Mutations in a minibinder against a MerR family regulator

The binder covers a largely helical surface on a MerR family transcriptional regulator from Pseudomonadota, where nonpolar side chains lie among polar groups and exposed backbone. All structures and binding effects described here come from computation, and none is an experimental observation.

Target sequence, possibly a single domain: MKIGELAHLSGLTPSRIRFYERIGLLKTVDRRPNGYRTYPQQAVMILGLITTAQRAGFTLDEIRTLLPPDLEHWTMLY

Starting binder, 79 residues in three helices: MNMADFLIFLFRMRLEKHPDEIEKGRDVTKDAIKQYEGYIKKVEASGDDSPENRRLFASYKQMKDALEGYLKELEEKLQ

This is the structural model for those sequences.
Amino acid sequence: MKIGELAHLSGLTPSRIRFYERIGLLKTVDRRPNGYRTYPQQAVMILGLITTAQRAGFTLDEIRTLLPPDLEHWTMLY
Amino acid sequence: MNMADFLIFLFRMRLEKHPDEIEKGRDVTKDAIKQYEGYIKKVEASGDDSPENRRLFASYKQMKDALEGYLKELEEKLQ
């Protein structure tokens, strides 16, 4: 999915999503040849997890350290 | 480890780090339940019956159910 749909489903702005990517919290798997990002469905759930952890009082550094290293590890739920 | 188990692990770590803040932990857990209720409602409102949307709904339901179980555990400790 593109960033606009991800923003809608997650309830976050595209700017917030790009911030999470920039600091290493959200790791995208696919890049298109033209440089646009597409996001797997799992990104929606990971953003929910990140925001829930932040509201629970975890710092962004703590969340980044504790999250799985890539989306394949995050998708084992399916 | 699935995402629901991981989230509950984080919430348990928070309580271990701050055992005197169990009432705050209850409130944080209630807030998280509301957050996942909101996600579920958003998926339902889309009207999208795709397998992808059904899996997203199931995943959010699993997260919410895990949080509700943890909330019950905290409420029992507070009684």
């Amino acid at each position: 999915m593109k960033i606009g749909e991800l923003a809608h489903l997650s309830g976050l702005t595209p700017s917030r999503i790009r911030f999470y990517e920039r600091i290493g919290l959200l790791k995208t798997v696919d890049r298109r040849p033209n440089g646009y990002r597409t996001y797997p469905q799992q990104a929606v759930m990971i953003l929910g997890l990140i925001t829930t952890a932040q509201r629970a009082g975890f710092t962004l550094d703590e969340i980044r350290t504790l999250l799985p290293p890539d989306l394949e590890h995050w998708t084992m739920l399916y | 480890m699935n995402m629901a188990d991981f989230l509950i692990f984080l919430f348990r770590m928070r309580l271990e780090k701050h055992p005197d803040e169990i009432e705050k932990g209850r409130d944080v857990t209630k807030d998280a339940i509301k957050q996942y209720e909101g996600y579920i409602k958003k998926v339902e409102a889309s009207g999208d019956d795709s397998p992808e949307n059904r899996r997203l709904f199931a995943s959010y339901k699993q997260m919410k159910d895990a949080l509700e179980g943890y909330l019950k555990e905290l409420e029992e400790k507070l009684q």

Mutations always refer to the binder, and target residues are labelled as such. Each mutant is compared with the parent sequence, the best design up to that point.

1. E52D and R55P, both in helix 3, leave predicted affinity about the same. Residue 52 hydrogen-bonds to target Q41 through its backbone, and the bond survives the shorter side chain. Residue 55 only grazes the target as either arginine or proline. Neither mutation is kept.

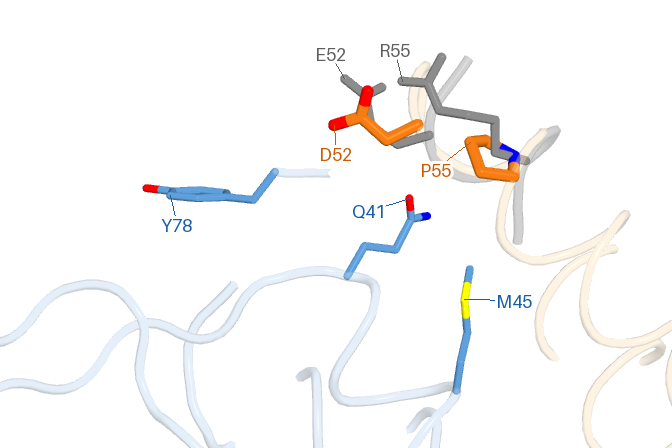
E52D and R55P, with old side chains in gray, new ones in orange, and target Q41, M45 and Y78 in blue. Here and below, any dashes link polar atoms that lie close in one sampled model; a bond that most other predictions lack is treated as absent in the text.

2. With Q35M and K42R in helix 2, the mutant ranks worse and is dropped. Methionine lies against target T51 and T52 but cannot replace glutamine's hydrogen bonds to them. Residue 42 gives up its bond to the backbone of target H8 and rests on target G11. The salt bridge from binder D31 to target R55 also disappears, so lost polar contacts may explain the decline.

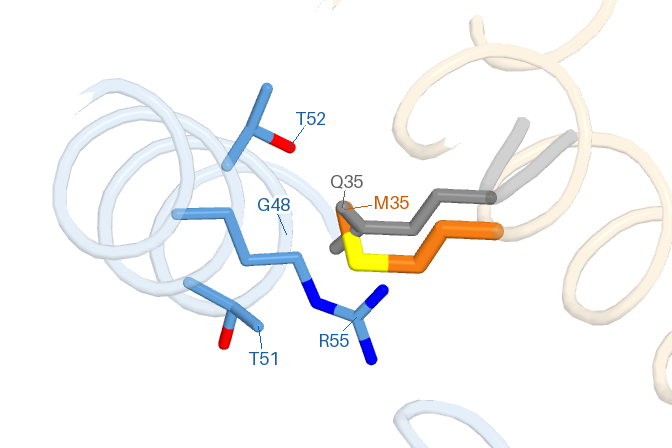
Q35M beside target G48, T51, T52 and R55.

3. F6L, Y39H and V43I make little difference to the ranking, and the parent sequence stands. In helix 1, leucine 6 keeps target L66 while exchanging target L49 and L67 for L77. In helix 2, histidine 39 loses tyrosine's contacts, including a hydrogen bond to target T51, and residue 43 has no lasting contact in either form. Neither original ring appears essential.

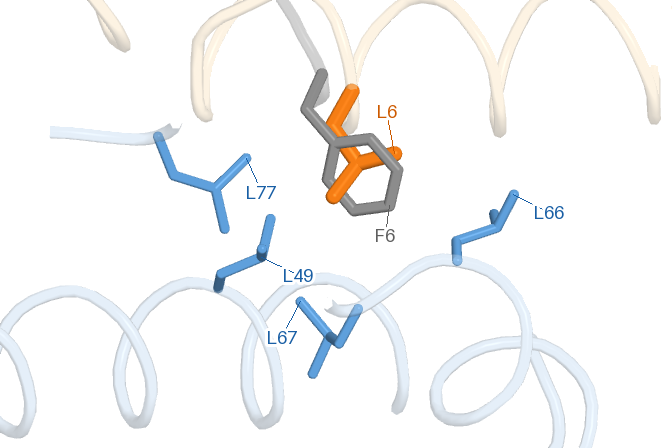
F6L among target L49, L66, L67 and L77.

4. R14K, Y39H and K42R increase predicted affinity, and this mutant becomes the parent sequence. In helix 1, residue 14 moves its hydrogen bond from the backbone of target A56 to that of G57. Residue 42 likewise switches from target H8 to L9, while histidine 39 makes only slight contact. Lysine and arginine are good donors for backbone carbonyls, but these contacts do not show which mutation helps.

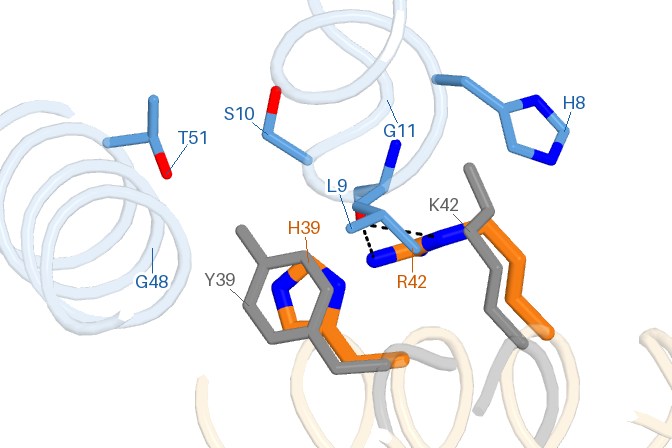
K42R and Y39H near target H8, L9, S10 and G48.

5. The mutant carrying M1F, L7Y and L56S ranks far worse and is discarded. At the binder's N terminus, phenylalanine gains target P68 and W74, while tyrosine 7 still meets target L49 and T52. Serine 56 loses helix 3's nonpolar contacts from that position to target V44 and M45, and the binder shifts. Lost packing or extra bulk at position 7 could be responsible.

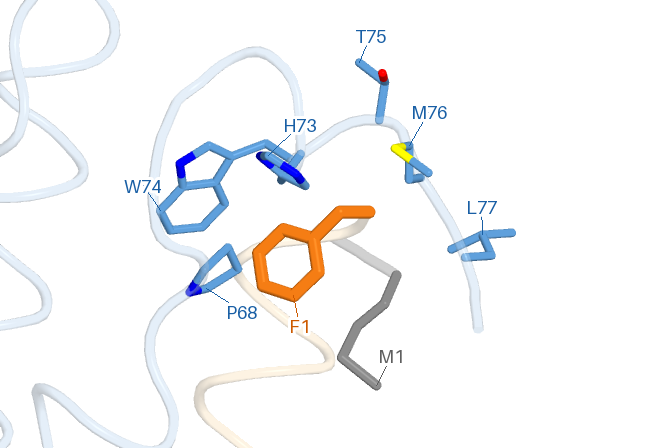
M1F with target P68, W74 and M76.

6. Y36K, R55A and L56K make the binder far less likely to bind, by the model, and are not retained. Lysine 36 gains hydrogen bonds to target G48 and T52, and lysine 56 to target Q41, while alanine 55 loses target Y78. The new bonds may fail to repay the cost of partly burying charges, particularly beside nonpolar target V44 and M45.

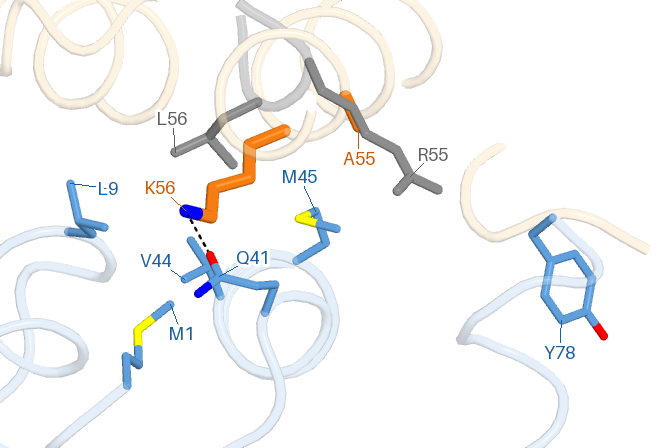
L56K and R55A beside target Q41, V44, M45 and Y78.

7. After L10I and F11V in helix 1, predicted affinity decreases sharply. In the parent sequence, which is kept, L10 rests on target F58 and L66, and F11 on target A56. The mutant cannot be placed reliably, so its contacts are unknown. Both new side chains branch close to the backbone, which may disturb the helix or its fit.

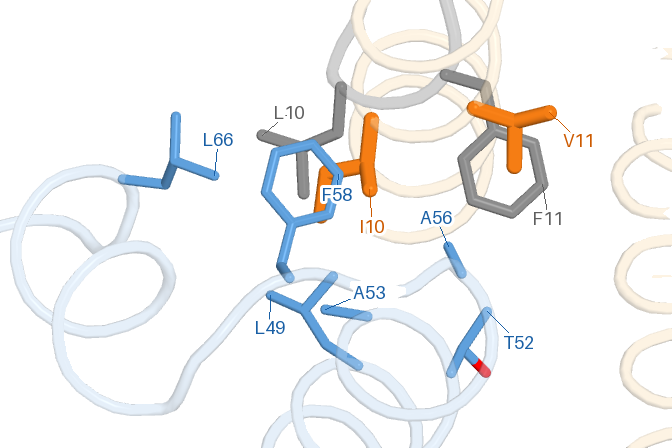
L10I and F11V with target A56, F58 and L66.

8. L7A with R55K ranks far worse and is set aside. Leucine 7 fits against target L49 and T52, whereas alanine scarcely reaches L49. Lysine 55 preserves arginine's contact with target Y78. Lost nonpolar packing at position 7 is therefore the likelier cause.

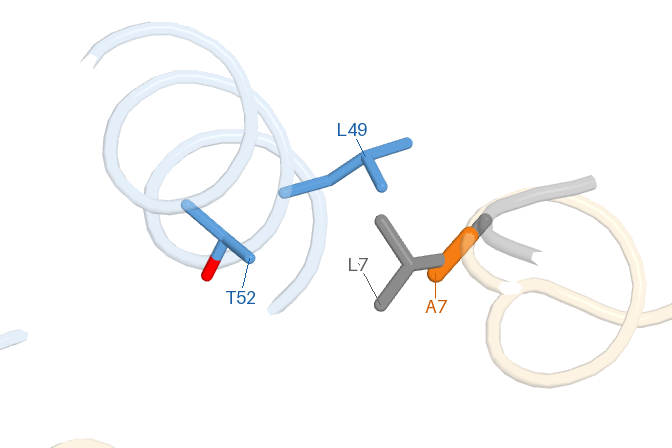
L7A facing target L49 and T52.

9. F6Y, F11Y and E52S decrease predicted affinity, so the parent sequence stays. Tyrosine 6 bonds to the backbone of target L66 but loses target L49 and L67. Tyrosine 11 keeps target A56, and serine 52 largely withdraws from target Q41. Added hydroxyls may be a poor trade on this nonpolar patch, though their effect is not isolated.

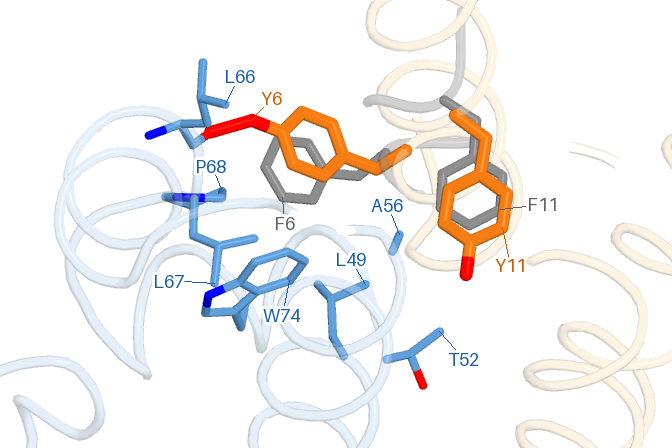
F6Y and F11Y near target L49, A56, L66 and L67.

10. With F11L and R55K, the mutant is about as likely to bind, by the model, and is not adopted. Leucine 11 only brushes target A56, lysine 55 leaves target Y78, and the binder settles differently. Position 11 apparently needs no ring. Tolerance of R55K here also points toward L7A as the problem in mutant 8.

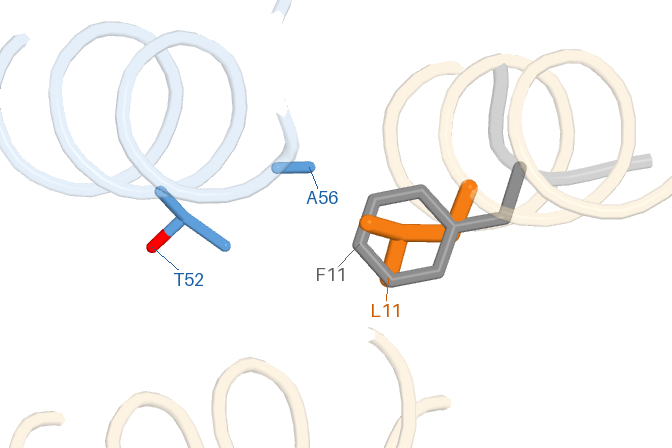
F11L next to target T52 and A56.

11. S59G and Y60N in helix 3 rank better together, and both enter the parent sequence. Glycine loses serine's hydrogen bond to target Y78, while asparagine keeps tyrosine's contact with target M45. Elsewhere, binder Y36 gains a bond to the backbone of target G48, and binder L56 reaches target Q41. Smaller side chains may let the helices settle, but the contacts give no clear explanation.

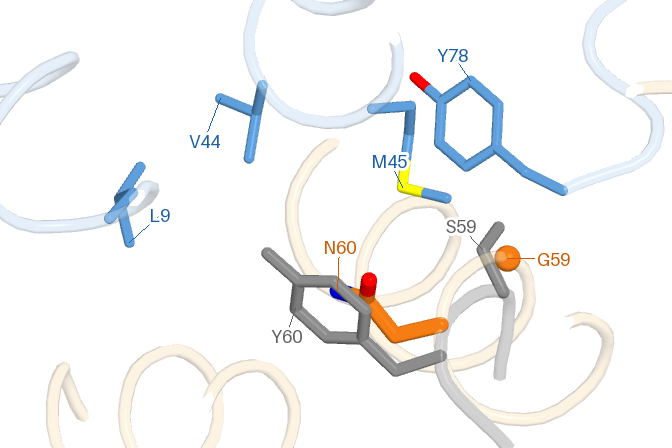
S59G and Y60N with target L9, V44, M45 and Y78.

12. F6L, Q35M and R55A leave predicted affinity essentially unchanged and are not carried forward. Leucine 6 retains target L49 but loses target L66, L67, P68 and W74. Residue 35 moves from target R55 to G48, and binder residue 55 stays peripheral. Phenylalanine's broad reach again seems dispensable.

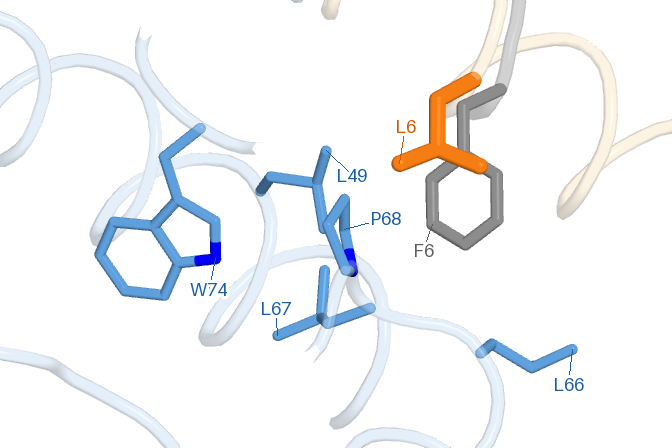
F6L beside target L49, L66, L67, P68 and W74.

13. Combining K14A, R42S and L56Y gives a mutant that ranks worse, leaving the parent sequence in place. Alanine 14 and serine 42 lose the hydrogen bonds to the backbone of target G57 and L9, respectively. Tyrosine 56 covers the same target residues as leucine. This suggests that the long donors matter, although the three effects cannot be separated.

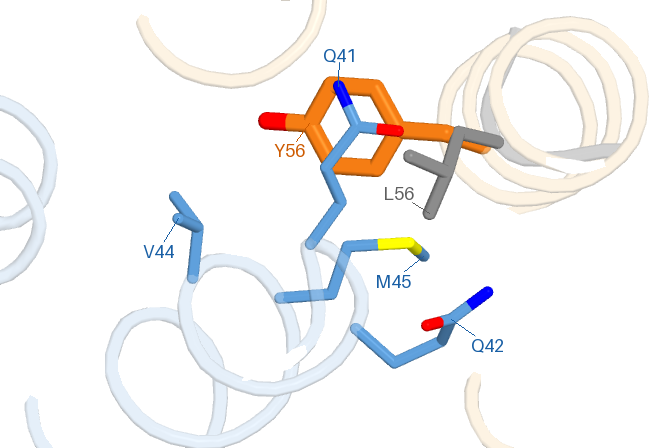
L56Y near target Q41, Q42, V44 and M45, with the old binder overlaid on the new pose.

14. F6L, F11L and K24H make the design more likely to bind, by the model, and it becomes the parent sequence. Both leucines touch less of the target than the phenylalanines they replace. In helix 2, histidine 24 bonds to the backbone of target R55, where lysine has no stable contact, and binder V28 gains the same partner. Each leucine appears earlier in mutants with unchanged rank, so the gain may come from histidine or from the combination.

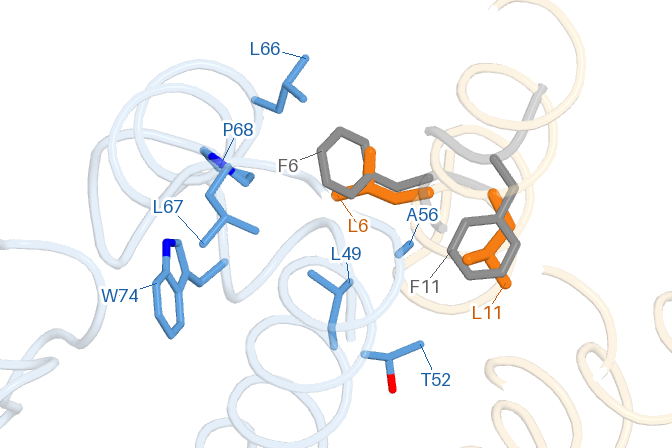
F6L and F11L among target L49, T52, A56 and L66.

15. With L10W, Q35L and Y36H, predicted affinity decreases greatly, and none is kept. Tryptophan 10 adds target L49, A53 and L67, but binder L6 loses target L49. Leucine 35 cannot hydrogen-bond to target T51, and histidine 36 loses tyrosine's bonds to the backbone of target M45 and L49. Crowding or lost polar contacts may outweigh the wider packing.

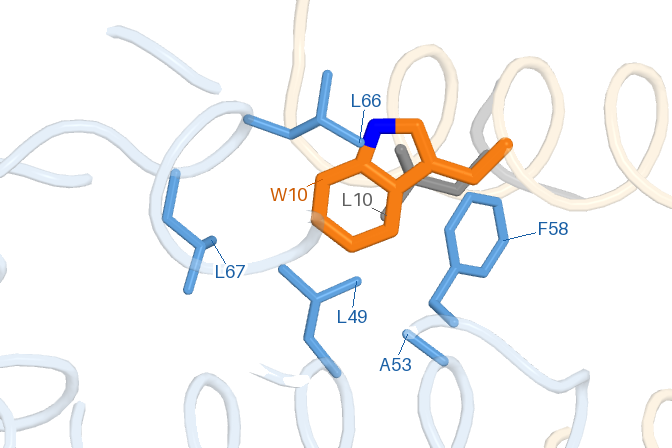
L10W with target L49, A53, F58, L66 and L67.

16. L7K, M13L and R42F rank far worse than the parent sequence, which is retained. No dependable binding geometry emerges, so only the old contacts offer clues. Lysine would bring charge to leucine's site on target L49 and T52, and phenylalanine could not supply arginine's bonds to the backbone of target H8 and L9. M13L, at a position facing target F58, is chemically milder.

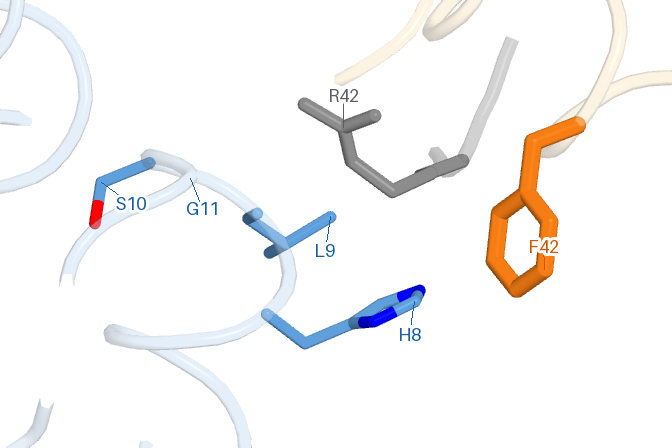
R42F with target H8, L9, S10 and G11.

17. M13F, E52R and M63L produce no appreciable change in predicted affinity, and the parent sequence stands. Phenylalanine 13 keeps target F58, arginine 52 adds a salt bridge to target E5, and leucine 63 draws back from target M45. The bridge may be too exposed to contribute much, or the effects may cancel.

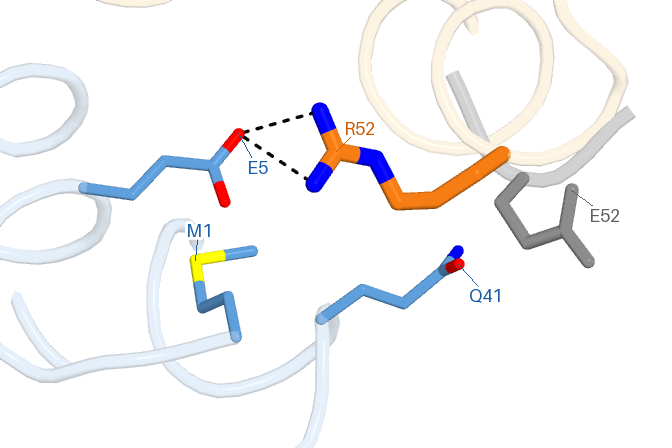
E52R near target M1, E5 and Q41.

The best design overall is mutant 14, which ranks far better than the start and has a confidently predicted interface. It carries F6L, F11L, R14K, K24H, Y39H, K42R, S59G and Y60N.

Final sequence: MNMADLLIFLLRMKLEKHPDEIEHGRDVTKDAIKQYEGHIKRVEASGDDSPENRRLFAGNKQMKDALEGYLKELEEKLQ

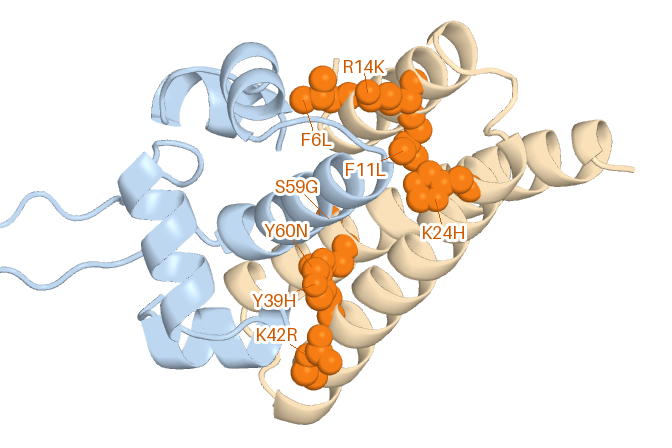
The final complex, with the target in pale blue, the binder in pale orange, and side chains that differ from the start as orange spheres.

The predictions favor a nonpolar face on helix 1, with L7 against target L49 and T52, L10 against target F58 and L66, and M3 and M13 on either side. Leucine suffices at positions 6 and 11. On helix 3, they favor nonpolar L56 beside target V44, together with the smaller G59 and N60 pair.

Around this packing, the favored side chains hydrogen-bond to the target backbone: binder K14 to G57, H24 to R55, Y36 to M45 and L49, H39 to S10, and R42 to H8 and L9. Because mutations come in groups, individual roles remain inferences. The predictions argue against shrinking or charging position 7, isoleucine or tryptophan at 10, serine or lysine at 56, replacing Y36, and short side chains at 14 and 42.